Biochemist: The target is an Smr domain protein from Bacillota: MNRKGGMTMIRYVTAQQVEIDIHEMKREQAKKYLERFLSSANGNVREVTVIHGFSGGTVLRDMVQKGLKHHRIKAKLRSFNPGITILELN

The starting antibody Fv, with its heavy chain (HC) and light chain (LC) each numbered sequentially, is: VH: QVQLVQSGAEVKKPGASVKVSCKASGYTSKYYSINWMRQAPGQGLEWMGWIALDSGLTTYADKFQGRVTFTLDTSISTAYMELSRLRSDDTAVYYCARSAPSLLLASLHYWGQGTLVTVSS VL: DVVMTQSPLSLPVTLGQPASISCRSSQSFDEDDDFTNLHWYLQKPGQSPQLLIYLVSRRASGVPDRFSGSGSGTDFTLKISRVEAEDVGVYYCMQLQNYRATFGQGTKLEIK

Backbone model:
Amino acid sequence: MNRKGGMTMIRYVTAQQVEIDIHEMKREQAKKYLERFLSSANGNVREVTVIHGFSGGTVLRDMVQKGLKHHRIKAKLRSFNPGITILELN
Amino acid sequence: QVQLVQSGAEVKKPGASVKVSCKASGYTSKYYSINWMRQAPGQGLEWMGWIALDSGLTTYADKFQGRVTFTLDTSISTAYMELSRLRSDDTAVYYCARSAPSLLLASLHYWGQGTLVTVSS
Amino acid sequence: DVVMTQSPLSLPVTLGQPASISCRSSQSFDEDDDFTNLHWYLQKPGQSPQLLIYLVSRRASGVPDRFSGSGSGTDFTLKISRVEAEDVGVYYCMQLQNYRATFGQGTKLEIK
């Protein structure tokens, strides 16, 4: 999925809550995308819901949960859905 | 405001199946899960499993594996729990529950009103 | 399966007095996780359960500050600083580990 296909990778649910869908991206592309978003995100953004998927393998999930590091990330939350991780931001 | 409305009470004979519905109204998102619980008369809550709204992926508690099936009809915002080969000790109130956005995604924030299923011989 | 053990199972309390409910997990939460998915629910008489505390210590919206949660590893506690009549009901802890949940047996709080 891409932005030009009528689907955005980023959705602002509120000024503080953002959803980012990376499930169709390659691991390194997704990591760089998330790092750029976190570096440029408005200071009001407090949480990011990362939709990384699960059924096609765990590469993206492991990158988000274990590999992704950034000074804006305060904590990471796992939910009932293994295809989603929440990032709590400073 | 999210509301979960469950189907009405049911009386079943041992060996039958029951299918309980859970209809969501108000704001919904495909990234939540619907969890199912039950509570026998005078007993505590028992988790039965969940279904992910975005994929239909299911997880069942070991006790119910092989007897329970969760399904979705997204066109009417409804989740279903079907329990087969009923026994008298399946008599309980069955609840659906959903998480809320944000850090509440791993909790059960919205609860249905419960559906009493009575299994009598 | 992870077993959650609550104590006490029955808790008669005098109005205005404190109450404390213990919840112990048979499996310690992963210390590498930033959050501990340990939640508390109250089921008032004749009602569906309601979320009180999530992620060990965070109060759900509308929950009075007389409710507090604490703990780590395998041991968790819900405290009510001063019990009120509306606090009557059955309290459940719930864990989520490896995408699977279990509830404690419940603690029935009654006014003496």

Structural biologist: All structures here are models, and the effects on binding are computed estimates that no experiment has tested.

Biochemist: The first trial is HC L103S in CDR-H3, where the leucine rests against target L77. What happens with a small, polar serine?

Structural biologist: The swap is predicted to be tolerated, without a gain, so the starting design remains the current lead. Serine only grazes target E47 and L77, which suggests that the leucine's hydrophobic contact adds little here.

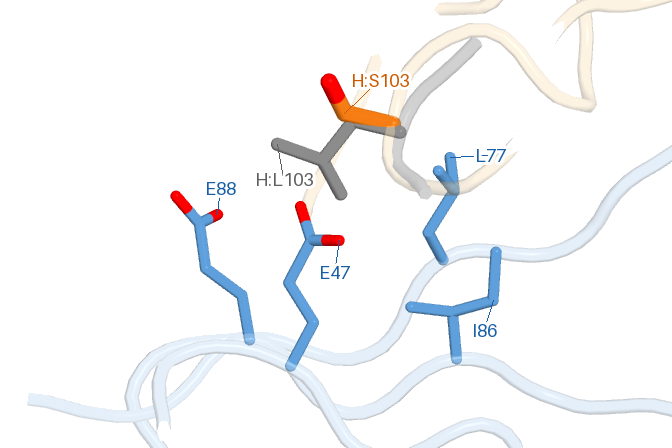
HC L103S, with the old side chain in gray, the new one in orange, and target E47, L77, I86 and E88 in blue. Each close-up shows one of several predicted models, with close polar atoms joined by dashes; the text counts only contacts that most of the models share.

Biochemist: In CDR-L3, LC Y99 hydrogen-bonds to target R61 and lies against S79, F80 and P82 in a target loop. How does LC Y99R fare?

Structural biologist: It comes out behind in the prediction, and the tyrosine stays. The arginine cannot be placed reliably, so its contacts are unknown. A positive charge near target R61 may be unfavorable.

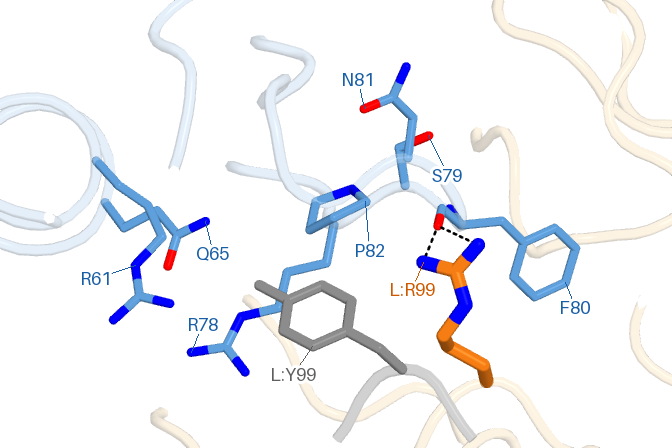
LC Y99R, shown with target R61, S79, F80 and P82.

Biochemist: And the opposite charge in place of that same tyrosine, LC Y99E?

Structural biologist: Predicted affinity is about level with the current lead, which stands. Glutamate forms a salt bridge with target R61 and still touches P82, but gives up S79 and F80. The charge pairing plausibly makes up for the lost ring contacts.

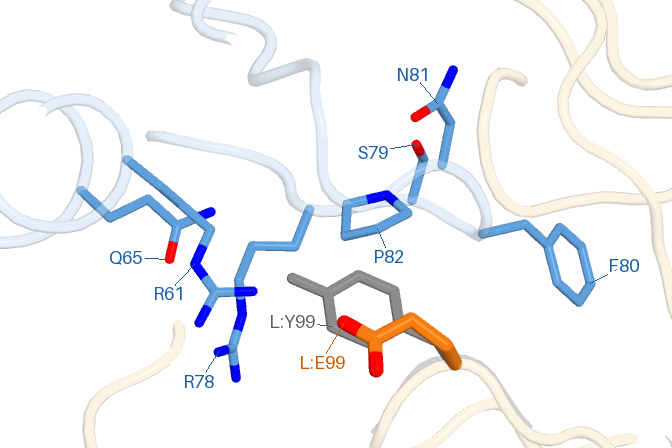
LC Y99E, shown with target R61, S79, F80 and P82.

Biochemist: HC S29T adds a methyl group to a CDR-H1 serine that just brushes target E19. Does it matter?

Structural biologist: Computed binding hardly moves, and the swap is set aside. Threonine has no consistent contact with the target, so the extra methyl probably has nothing to fill.

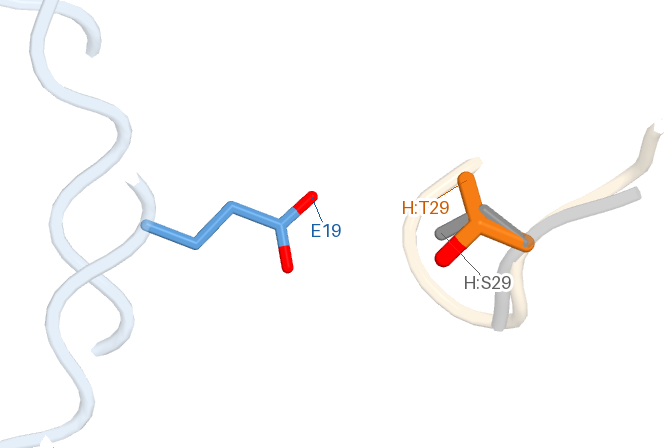
HC S29T, shown with target E19.

Biochemist: LC R58, in CDR-L2, forms a salt bridge with target E88. What does LC R58H do?

Structural biologist: It performs much like the current lead in silico, so arginine is retained. The shorter, mostly neutral histidine loses the bridge and finds no lasting partner. That ion pair may be worth little, as often happens when water competes for the charges.

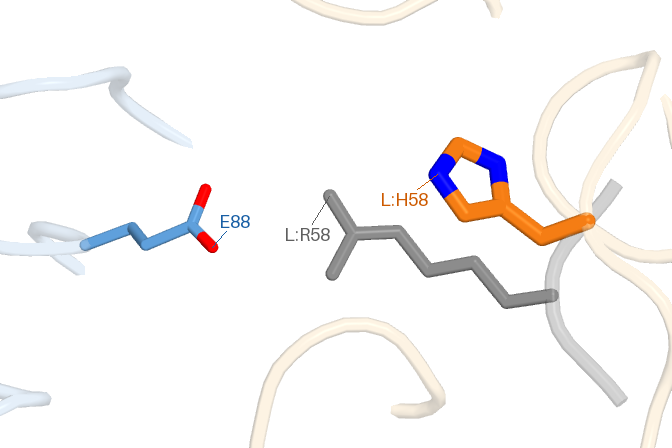
LC R58H, shown with target E88.

Biochemist: Back to LC Y99, with its hydrogen bond to target R61 and its loop contacts. What about a small hydrophobic residue, LC Y99V?

Structural biologist: The prediction is roughly a tie, and the current lead is unchanged. Valine keeps only the contact with target P82, while elsewhere HC Y31 gains a hydrogen bond to target D21. Since both valine and glutamate are accepted, arginine's setback more likely reflects its charge or length than the missing ring.

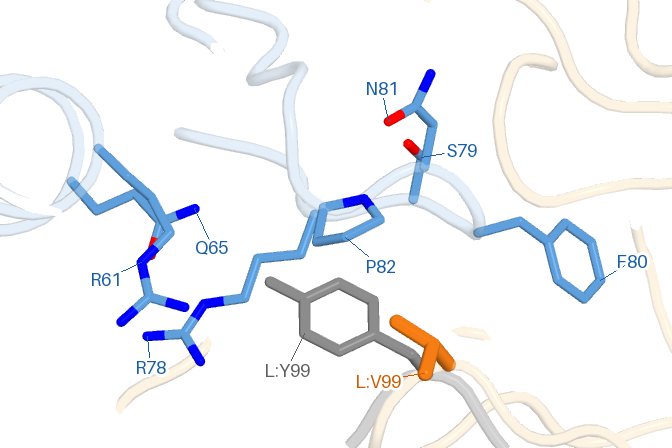
LC Y99V, shown with target R61, S79, F80 and P82.

Biochemist: HC N35 in CDR-H1 sits against target F80. How does HC N35V compare?

Structural biologist: Predicted affinity is essentially the same, so asparagine stays. Valine also meets target F80. Either side chain seems able to line that ring, with no evident reward for being more hydrophobic.

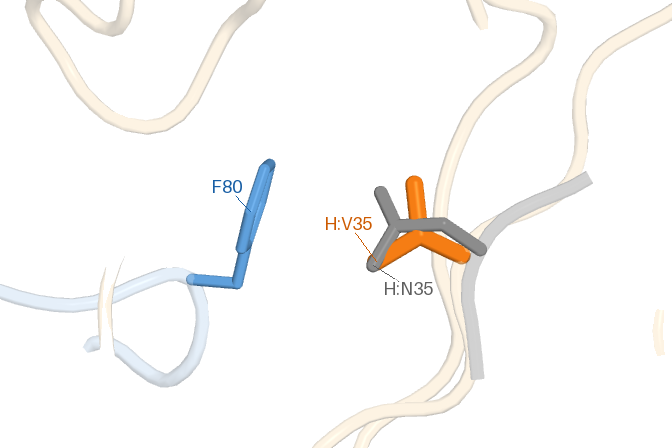
HC N35V, shown with target F80.

Biochemist: Nearby in CDR-H1, HC S33 makes only glancing contact with target F80. What comes of HC S33T?

Structural biologist: This variant comes out ahead in the prediction and becomes the current lead. Threonine fits against target F80 and N81, although LC Y99 loses its contact with target S79. The added methyl likely fills space beside the target loop that serine leaves open.

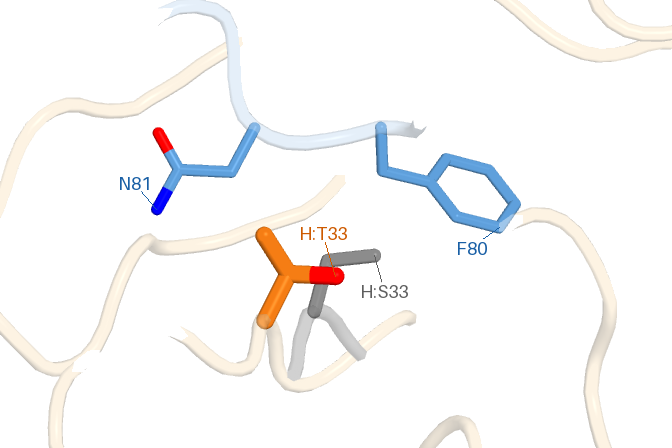
HC S33T, shown with target F80 and N81.

Biochemist: On that background comes HC L57H. This CDR-H2 leucine touches target F54 and P82.

Structural biologist: Computed binding holds about steady, and the swap is not carried forward. Histidine keeps target F54 but loses P82. LC Y99 regains target S79, while a salt bridge between HC K30 and target D21 disappears. These shifts may offset one another, or each may simply count for little.

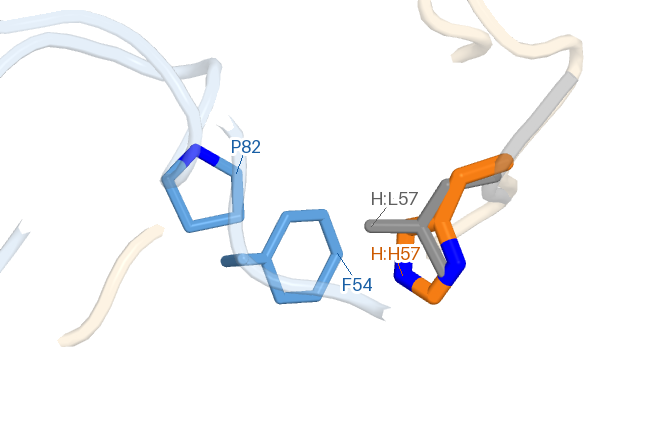
HC L57H, shown with target F54 and P82.

Biochemist: HC T33 now lies against target F80 and N81. What if it grows larger, with HC T33L?

Structural biologist: Leucine is predicted to be tolerated but no better, so threonine remains. It touches the same target residues, and LC M94 picks up target F80, but HC Y31 loses target T49 and HC L57 loses target P82. The useful feature appears to be reaching the target loop, which threonine already does.

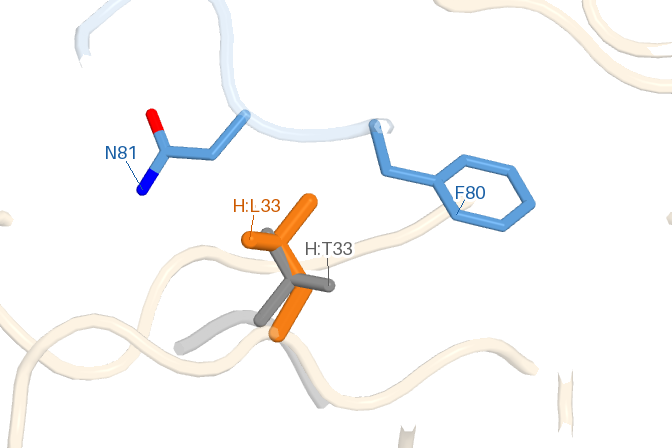
HC T33L, shown with target F80 and N81.

Biochemist: LC R58H comes up again, now alongside HC T33, with the arginine still paired to target E88. What is the result?

Structural biologist: Once more there is no clear change in predicted affinity, and the current lead stands. Histidine makes no stable target contact. HC K30 also loses its bridge to target D21, and HC Y31 its hydrogen bond and packing with target E19, so these contacts look dispensable too.

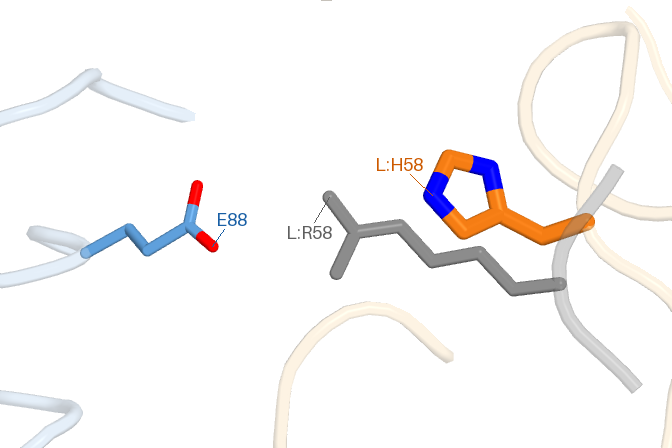
LC R58H in the HC T33 background, shown with target E88.

Biochemist: HC L57G removes the side chain that meets target F54 and P82 altogether. How does that turn out?

Structural biologist: It runs about even with the current lead in silico, and leucine is kept. Glycine has no persistent target contact, and the links from HC K30 to target D21 and HC Y31 to target T49 drop away. Together with the histidine variant, this suggests that HC L57 contributes little.

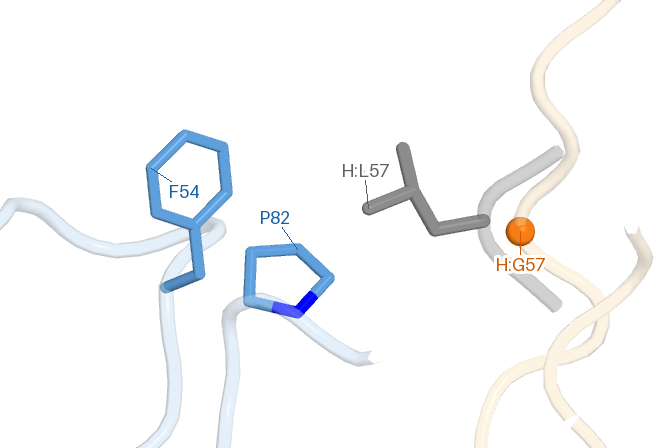
HC L57G, shown with target F54 and P82.

Biochemist: In CDR-H3, HC S107 only skims target F80. What is the effect of HC S107V?

Structural biologist: Computed binding goes up, and the valine joins HC T33 in the current lead. The contacts do not explain why: valine also only skims target F80, and LC A101 loses its contact with that ring. A branched side chain might steady CDR-H3, but that is conjecture.

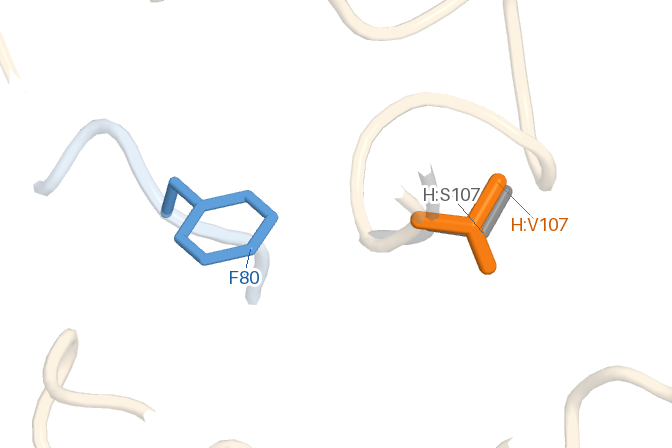
HC S107V, shown with target F80.

Biochemist: HC P101, also in CDR-H3, lightly touches target V13 and Q17. What about HC P101D?

Structural biologist: That swap is predicted to be damaging, so proline stays. Aspartate finds no regular partner on the target. Losing proline's backbone restraint may loosen the loop, and a charge may be poorly suited to the area around the hydrophobic target V13. This trial cannot separate those possibilities.

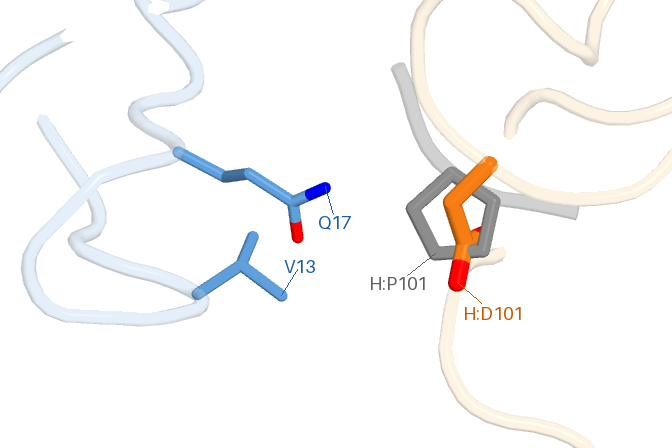
HC P101D, shown with target V13 and Q17.

Biochemist: Its neighbor HC S102 contacts target Q17 and E47, with a hydrogen bond to the latter. How does HC S102G do?

Structural biologist: It outperforms the current lead in silico by a large margin and replaces it. Glycine gives up the hydrogen bond and makes only faint contact with target Q17, E47, T49 and I86. Elsewhere, LC L55 now meets target L77, and LC Y99 gains a hydrogen bond to target R61. Glycine's small size or backbone freedom may let CDR-H3 settle against the target's strands, helping the light chain to seat as well.

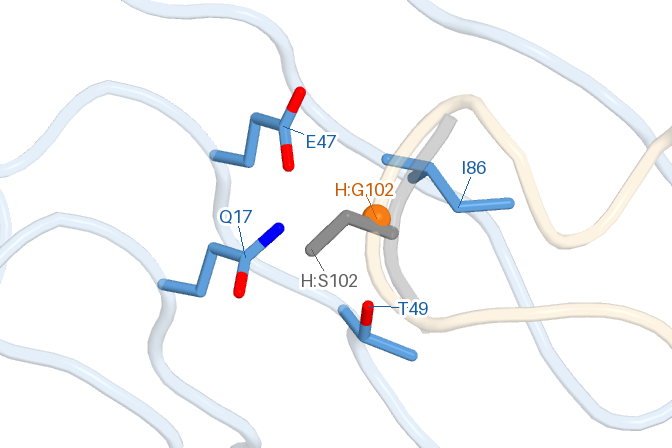
HC S102G, shown with target Q17, E47, T49 and I86.

Biochemist: Which variant ranks highest overall?

Structural biologist: The one carrying HC S33T, HC S107V and HC S102G. It comes out far ahead of the start in the prediction, and its interface is modeled with confidence. Its sequence is: VH: QVQLVQSGAEVKKPGASVKVSCKASGYTSKYYTINWMRQAPGQGLEWMGWIALDSGLTTYADKFQGRVTFTLDTSISTAYMELSRLRSDDTAVYYCARSAPGLLLAVLHYWGQGTLVTVSS VL: DVVMTQSPLSLPVTLGQPASISCRSSQSFDEDDDFTNLHWYLQKPGQSPQLLIYLVSRRASGVPDRFSGSGSGTDFTLKISRVEAEDVGVYYCMQLQNYRATFGQGTKLEIK

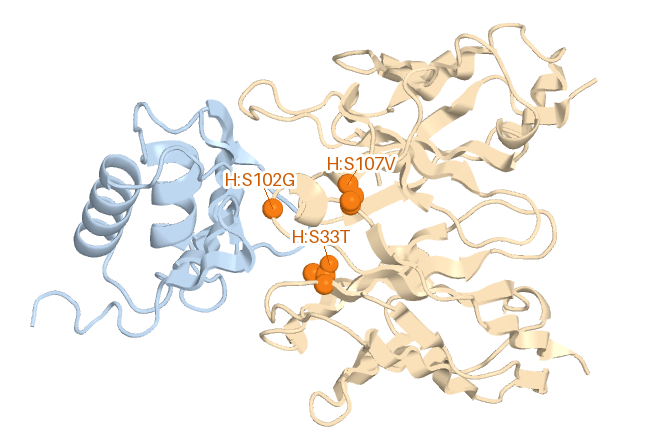
The whole final complex, with the target in pale blue, the binder in pale orange and the side chains that differ from the start as orange spheres.

Biochemist: So what does this target want from a binder?

Structural biologist: The predictions favor a snug, largely hydrophobic cradle for the target loop around F80 and P82. HC T33, HC N35, HC W50, HC L108, LC L96 and LC Y99 all gather around target F80. At HC position 33, a side chain that reaches the loop is preferred, with threonine and leucine doing about equally well.

Along the target's strands, the best model puts HC L105 against target T49, I84 and I86, and the aromatic LC F35 against target A75, K76, L77 and E88. The acidic LC D33 pairs with target R78, while LC D34 and LC N37 hydrogen-bond to the target backbone. No trial changes those binder residues, so their importance is inferred from the structure alone.

In CDR-H3, the predictions favor proline at HC 101, glycine at HC 102 and valine at HC 107, perhaps more for loop shape than for direct contact. They are fairly indifferent to the swaps tried at HC 29, HC 35, HC 57, HC 103 and LC 58, and they accept tyrosine, glutamate or valine at LC 99. They argue against arginine at that position, near target R61, and against aspartate in place of HC P101.